# Nanobody mutations at the helical face of a MarR family regulator

The target is a MarR family transcriptional regulator from Streptomyces, possibly a single domain of it: MITPTKGIAPDRCLLAVGAQVLLQLDEPRSVSQTWARLKTWRAGHGHSSPVSFGWFVLALDVLYSMGAIELDQDILVARSMHAAPLER

The starting binder is a 119-residue nanobody: EVQLVESGGGLVQPGGSLRLSCAASGRTFGIFAMGWFRQAPGQEREFVALITLRLGLTDYSDSAKGRFTISRDNAKNTVYLQMNSLKPEDTGVYFCAASSRFSVDFDYWGQGTQVTVSS

Folding the sequences together gives this model.
């Protein structure tokens, strides 16, 4: 038995969760607040596949590696102003 | 290709402590999380703890909270599991696992190290 995500293109699933996380960061929020908000949001938008907390923290690490978020003292902040590749 | 090597298992008395180590080698640049699972004979493999390698975020099973601590040494691509207040029900084979950026599951596994908690 493998998890349902094993048979799905992992980059699309992980990117989808990452995008959903970014929707929860309309303002800075703690990791736990963001997680609680994501779970509520997914339930309200018909997402029947559960997302584990482990999957959530993995998505945060990926978002950080892409420059999409920062974490400072348990507070997550969305970033978009450093997306231009030429300036880096 | 990533290789994971566990060490630190052994026999310990109830209430004792052990520190497990897992060294990752090979093409480790794509690893986003490492963690520990355990398996008692005849049982399914059970999540124990994970740590993300860039942000250092952790997650623990209910049975591990308060007794076990996962940590990392980024310079050595190594994670540790400090296990305190060990109980006989913690007995099992402990597997190190790693998750790559191409999978939300743990897709690399070590061979496991035996932990036995017995008087």
């Amino acid at each position: 038995m493998i998890t349902p995500t094993k048979g799905i293109a992992p980059d699309r699933c992980l990117l989808a969760v990452g995008a959903q996380v970014l929707l929860q960061l309309d303002e800075p929020r703690s990791v736990s607040q963001t997680w609680a908000r994501l779970k509520t949001w997914r339930a309200g938008h018909g997402h029947s596949s559960p997302v584990s907390f482990g999957w959530f923290v993995l998505a945060l690490d990926v978002l950080y590696s892409m420059g999409a978020i920062e974490l400072d003292q348990d507070i997550l902040v969305a970033r978009s102003m450093h997306a231009a590749p030429l300036e880096r | 290709e990533v290789q994971l090597v566990e060490s630190g298992g052994g026999l310990v008395q109830p209430g004792g402590s052990l520190r497990l180590s897992c060294a990752a080698s090979g093409r480790t640049f794509g690893i986003f999380a490492m963690g520990w699972f355990r398996q008692a004979p005849g049982q399914e493999r059970e999540f124990v703890a994970l740590i993300t390698l860039r942000l250092g975020l952790t997650d623990y099973s209910d049975s591990a909270k308060g007794r076990f601590t996962i940590s990392r040494d980024n310079a050595k691509n190594t994670v540790y599991l400090q296990m305190n207040s060990l109980k006989p029900e913690d007995t099992g084979v402990y597997f190190c696992a790693a998750s790559s950026r191409f999978s939300v599951d743990f897709d690399y596994w070590g061979q496991g190290t035996q932990v036995t908690v017995s008087s």

Residues are numbered sequentially along each chain, without an antibody numbering scheme. All structures and effects described here come from computational prediction, and none is measured.

The site is mostly helical, with an acidic residue, the target's D61, set among hydrophobic side chains. The binder's CDR2 covers this area: T52, R54 and L55 hydrogen-bond to D61, while L55 and L57 rest on the target's L60 and L71. In CDR1, F32 lies against the target's L58, D61 and V62, and in CDR3, V104 meets the target's L14 and W55. This starting sequence is the first lead.

## 1. V104->Q

Predicted binding is essentially unchanged by V104->Q. In CDR3, valine packs against the target's L14 and W55. Glutamine keeps the W55 contact and adds a hydrogen bond to it, but leaves L14, and the binder's F32 slips off the target's D61. The polar gain may simply offset the lost packing. The current lead stays.

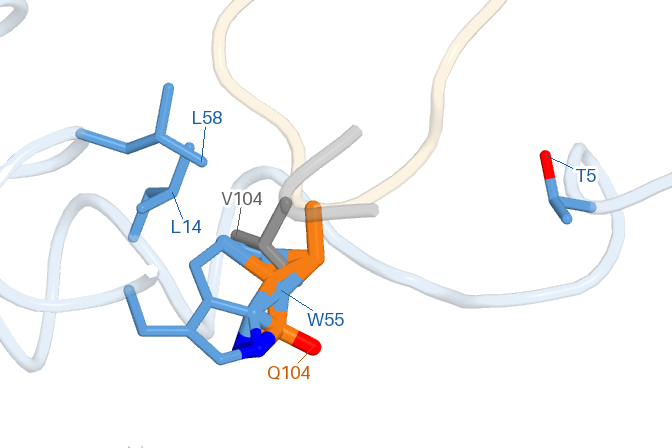
V104->Q near the target's L14, W55 and L58, with the old side chain in gray, the new one in orange and target residues in blue. Throughout, dashed lines are the polar contacts of just the one model drawn; the text goes by what most predictions agree on, which may be fewer bonds.

## 2. L50->M + T52->S + V104->A

The combination L50->M + T52->S + V104->A is expected to hurt. It yields no reliable pose, so only the old contacts can be read. The binder's L50 is marginal, whereas T52 packs on the target's V57 and D61, and V104 on its L14 and W55. Shortening both may remove useful nonpolar surface, but the mutations cannot be separated. None is kept.

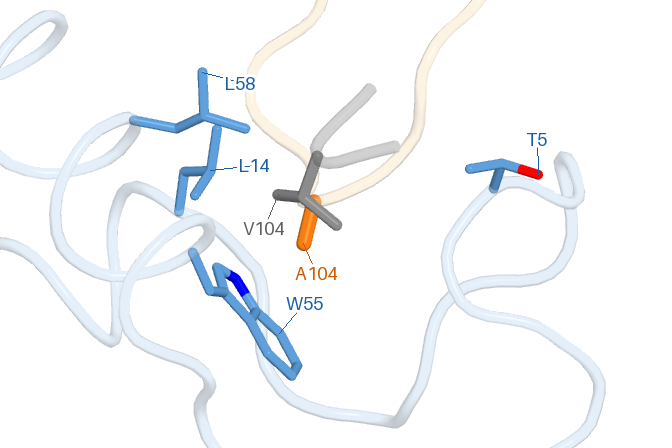
V104->A with the target's L14, W55 and L58.

## 3. R54->M + F102->R

The calculation is indifferent to R54->M + F102->R. Methionine reproduces arginine's backbone hydrogen bond to the target's D61 and its packing on D61, Y64 and S65, suggesting that charge contributes little in this pose. In CDR3, F102 only grazes the target's P10, and arginine finds no stable partner. The current lead is retained.

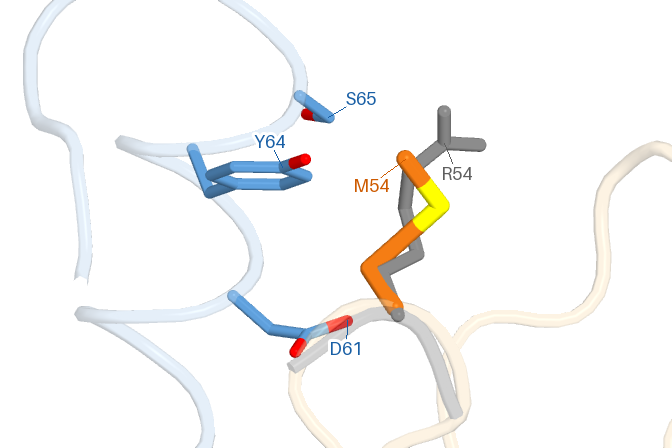
R54->M beside the target's D61, Y64 and S65.

## 4. L55->P + S99->N

The predicted effect of L55->P + S99->N is strongly negative, and the binder can no longer be placed with confidence. Its L55 normally packs on the target's L60, Y64 and L71 and makes a backbone hydrogen bond to D61. Proline lacks both leucine's reach and a backbone NH, making it a likelier cause than the change at S99, which only skims the target's L58. The pair is discarded.

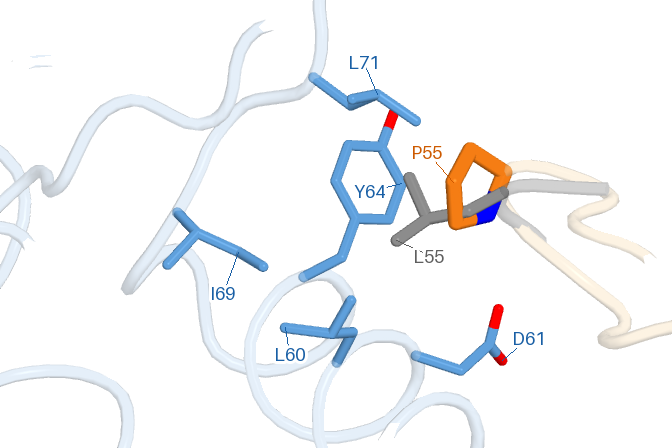
L55->P, overlaid on the earlier pose, with the target's L60, D61, Y64 and L71.

## 5. L53->V

L53->V leaves predicted binding about where it is. Leucine and valine both make only glancing contact with the target's D61, so the smaller side chain probably has little to lose at this CDR2 position. The starting sequence remains the current lead.

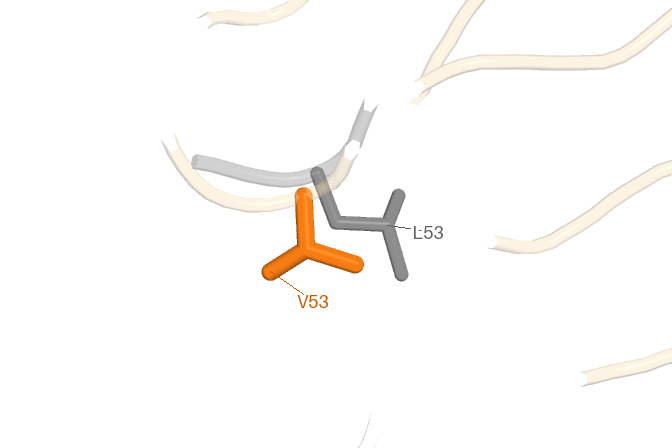
L53->V, with no target residue close enough to be drawn.

## 6. F32->N + L53->S + R54->I

Predicted binding is improved by F32->N + L53->S + R54->I. Asparagine gives up most of phenylalanine's packing on the target's L58, D61 and V62. Serine gains a backbone hydrogen bond to D61, and isoleucine preserves arginine's contacts with D61, Y64 and S65. Smaller side chains at 32 and 53 may let the loops settle around the aspartate, although no mutation can be credited alone. This design becomes the current lead.

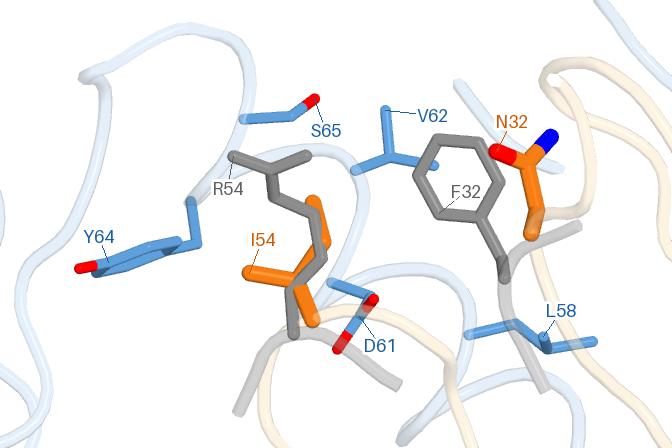
R54->I and F32->N with the target's L58, D61, V62, Y64 and S65.

## 7. S53->E + F102->M

S53->E + F102->M has no appreciable predicted effect. Glutamate keeps the hydrogen bond to the target's D61, as is reasonable for a bond made through the backbone. In the current lead, the binder's F102 rests on the target's V62; methionine loses that contact at no evident cost. Neither mutation is carried forward.

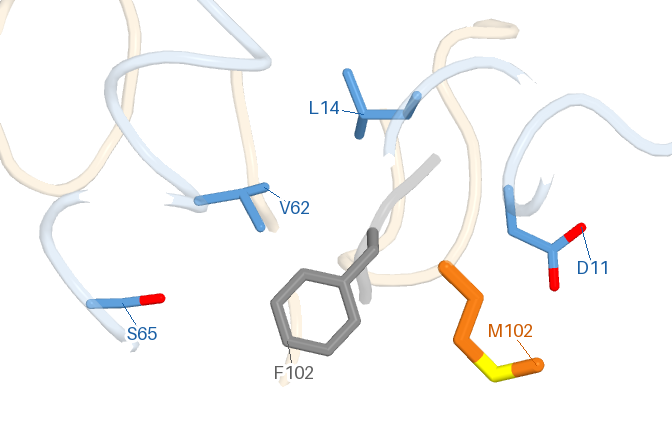
F102->M with the target's D11, L14, V62 and S65.

## 8. S99->N + F102->L

S99->N + F102->L is favored by the calculation. The pose shifts, and N99 packs on the target's L58, where serine has no steady contact. The binder's L102 trades phenylalanine's V62 contact for packing on the target's L15 and a main-chain hydrogen bond with L14. Nearby, the binder's V104 leaves the target's L58 and meets R12, which also forms a salt bridge with the binder's D105.

The gain plausibly comes from seating CDR3 against this stretch of the target, with charges paired. Both mutations enter the current lead, and the tolerance of N99 here adds to the suspicion on proline in design 4.

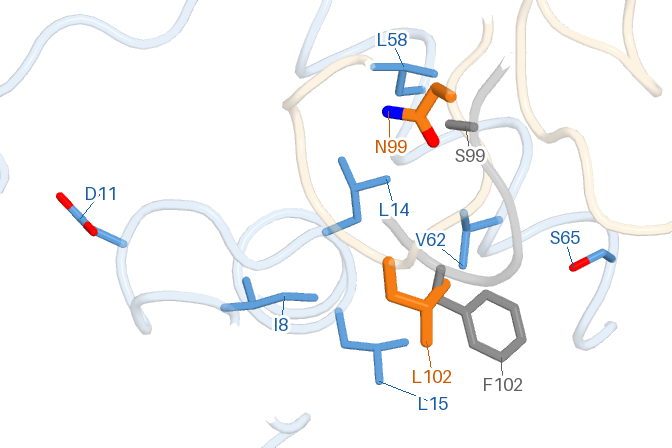
F102->L and S99->N with the target's L14, L15, L58 and V62.

## 9. I54->R

The reversion I54->R is expected to help. Arginine retains the backbone hydrogen bond to the target's D61 and the packing on D61, Y64 and S65, and now adds a salt bridge to D61. The binder's N32 and A33 gain packing on the target's V62 and L58, respectively, while its L55 loses packing on D61.

Arginine makes no such bridge in the starting design, where methionine with F102->R does as well, so its value appears to depend on the pose. This design is the new current lead.

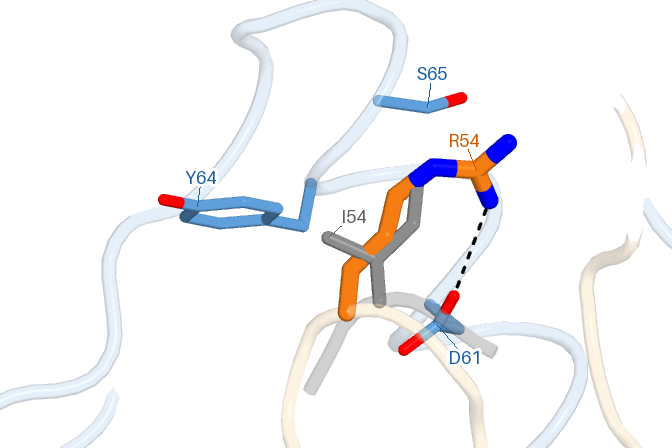
I54->R beside the target's D61, Y64 and S65.

## 10. G56->Y

With G56->Y, the predicted effect is negligible. This CDR2 glycine lies at the fringe of the target's D61, and tyrosine makes no lasting contact with the target. The ring presumably points away from the interface, and the mutation is not adopted.

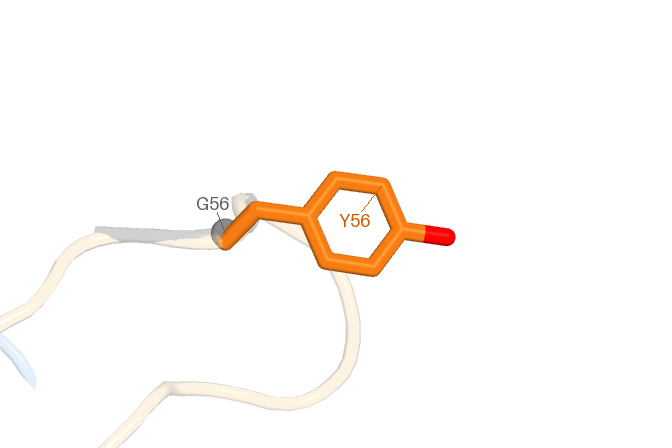
G56->Y, with no target residue within drawing range.

## 11. A33->L + T58->Y + V104->K

Predicted binding is sharply reduced by A33->L + T58->Y + V104->K. Binder position 33 still packs on the target's L58, and position 58 stays marginal. Lysine, however, keeps only the target's W55, losing valine's packing on R12 and L14 and its main-chain bond with R12. The binder's L102 also loses its bond with L14, and D105 its salt bridge.

A positive charge near the target's R12 could unseat CDR3, though crowding by the binder's L33 may contribute. The current lead stands.

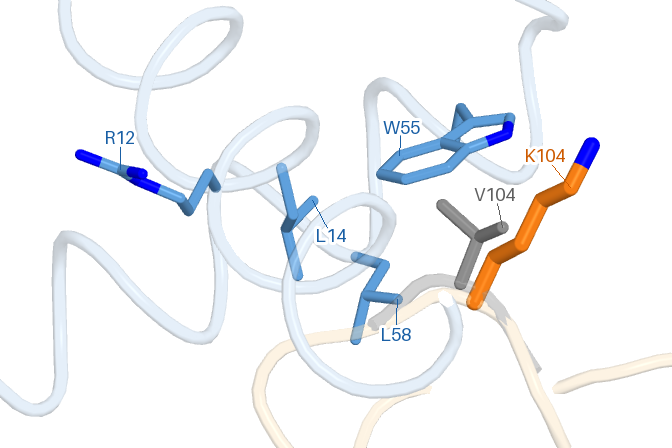
V104->K with the target's R12, L14, W55 and L58.

## 12. S53->L + T58->K

The calculation finds little difference with S53->L + T58->K. Before and after, binder position 53 only brushes the target's D61, and position 58 its F53. The binder's A33 loses packing on the target's L58 without a clear penalty. Serine at 53 thus seems dispensable in this pose, but the current lead keeps it.

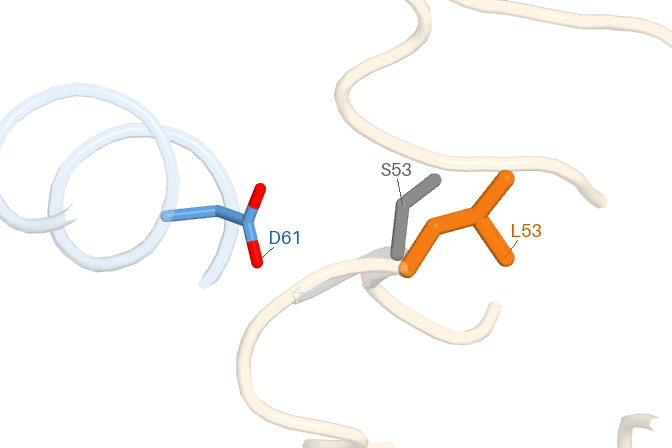
S53->L next to the target's D61.

## 13. R54->I + R101->G + V104->H

R54->I + R101->G + V104->H is disfavored by the calculation. Isoleucine removes the salt bridge to the target's D61, while binder position 101 remains peripheral. Histidine holds the target's W55 but loses R12 and L14, and the binder's D105 no longer pairs with R12. Since R54->I undoes design 9, it could explain the decline without any added cost from histidine. The mutations are dropped.

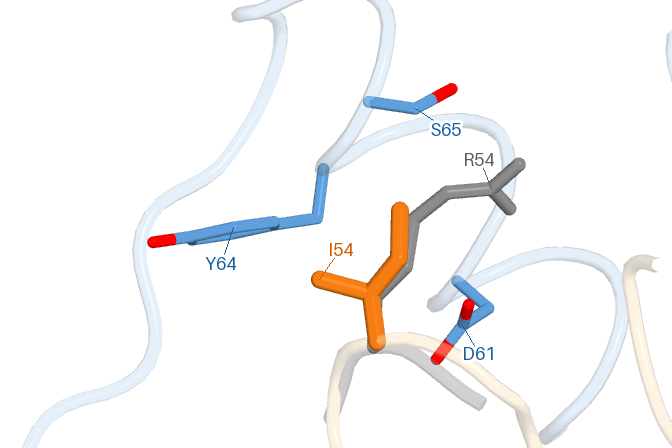
R54->I with the target's D61, Y64 and S65.

## 14. T52->L + R54->I

T52->L + R54->I is expected to hurt considerably. The binder takes a different pose, in which L52 packs on the target's V57 but lacks threonine's hydrogen bond to D61. The binder's I54 retains only packing on D61. Because R54->I alone would just restore design 8, the larger loss implicates leucine, which is bulkier than threonine and has no hydroxyl to offer the carboxylate. The current lead is unchanged.

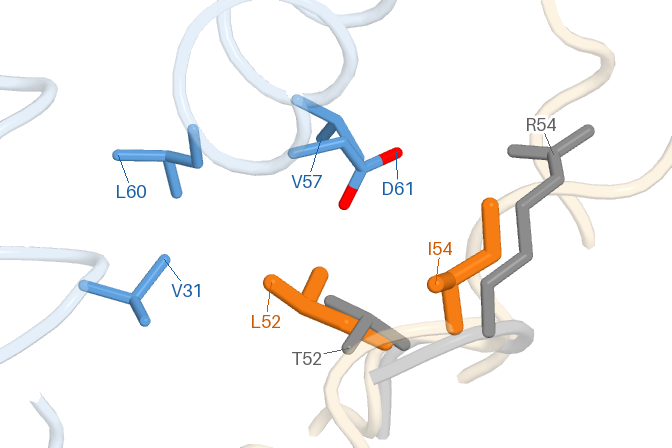
T52->L and R54->I with the target's V57, L60 and D61, the old binder overlaid on the new pose.

## 15. M34->I + S100->T + V104->P

Predicted binding holds steady with M34->I + S100->T + V104->P. Binder positions 34 and 100 have no consistent target contact in either form. Proline loses valine's main-chain bond with the target's R12 and its packing on L14, yet still lies against R12 and W55. A compact nonpolar residue may therefore be enough to keep CDR3 seated. The current lead keeps its original residues.

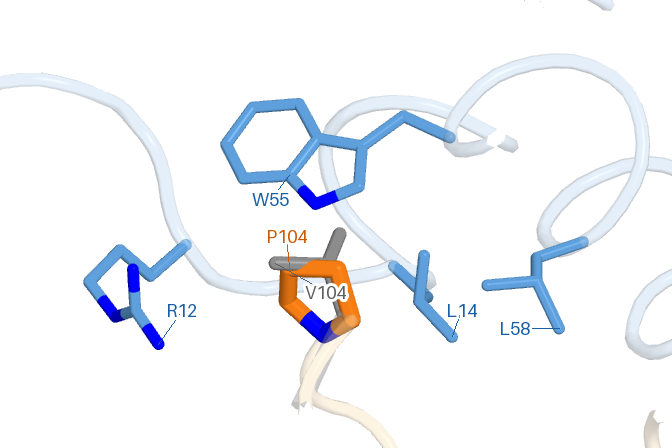
V104->P with the target's R12, L14, W55 and L58.

## 16. A33->T + T52->L

For A33->T + T52->L, the predicted effect is large and negative, with no dependable pose. In the current lead, A33 sits against the target's L58 and T52 hydrogen-bonds to its D61. The result echoes design 14 and again points to leucine at 52, although a branched residue at 33 may also fit poorly. Neither is retained.

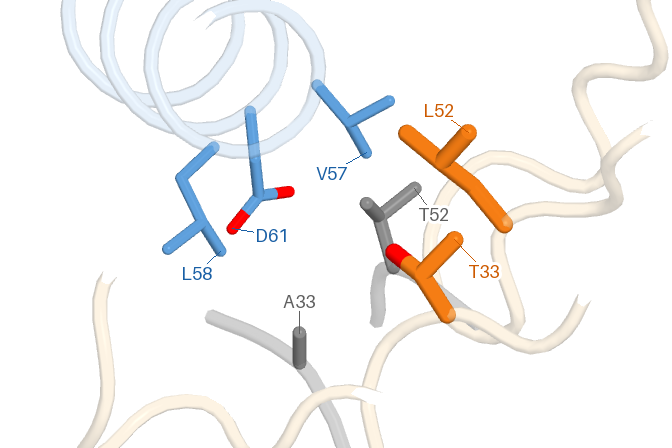
T52->L and A33->T with the target's V57, L58 and D61.

## 17. G30->S

G30->S is neutral in the calculation. Neither glycine nor serine engages the target steadily from this part of CDR1, so the added hydroxyl probably has nothing to act on. The current lead stays in place.

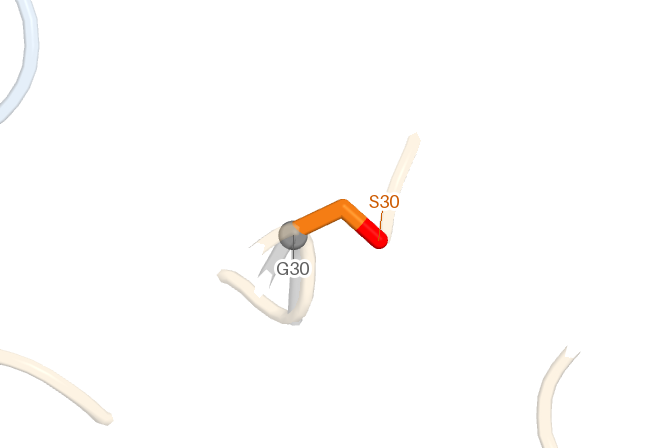
G30->S, with no target residue near enough to show.

## The final design and the target's preferences

The best design overall is design 9, which carries F32->N + L53->S + S99->N + F102->L, with R54 restored. Its interface is confidently modelled, and its predicted binding is far better than that of the start.

Final sequence: EVQLVESGGGLVQPGGSLRLSCAASGRTFGINAMGWFRQAPGQEREFVALITSRLGLTDYSDSAKGRFTISRDNAKNTVYLQMNSLKPEDTGVYFCAANSRLSVDFDYWGQGTQVTVSS

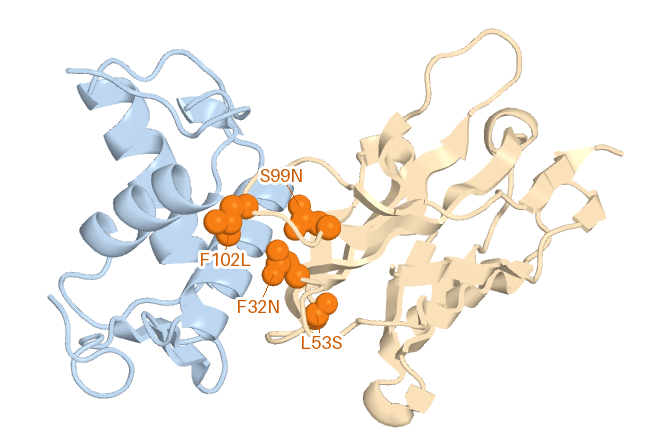
The final complex, with the target in pale blue, the binder in pale orange and side chains that differ from the start as orange spheres.

The predictions favor a binder whose CDR2 surrounds the target's D61, with a hydroxyl from T52, a salt bridge from R54 and backbone hydrogen bonds from R54 and L55. Nonpolar side chains at binder positions 55 and 57 cover the adjacent patch formed by the target's V57, L60, Y64 and L71, and the binder's D59 meets the target's F53 and G54. Modest side chains, the binder's N32, A33 and N99, accommodate the target's L58 and V62.

In CDR3, the favored arrangement places L102 against the target's L14, L15 and V62, a compact nonpolar residue at 104 against R12 and W55, and acidic D105 opposite R12. Binder positions 30, 53 and 56 tolerate the substitutions tried but show no gain of their own.

The calculation disfavors designs that replace the binder's T52, put proline at 55, enlarge A33, or place lysine or histidine at 104. These changes appear only in combinations, so each warning is an inference. The most direct evidence concerns position 54, where arginine is predicted to outperform isoleucine once the pose lets it pair with the target's D61.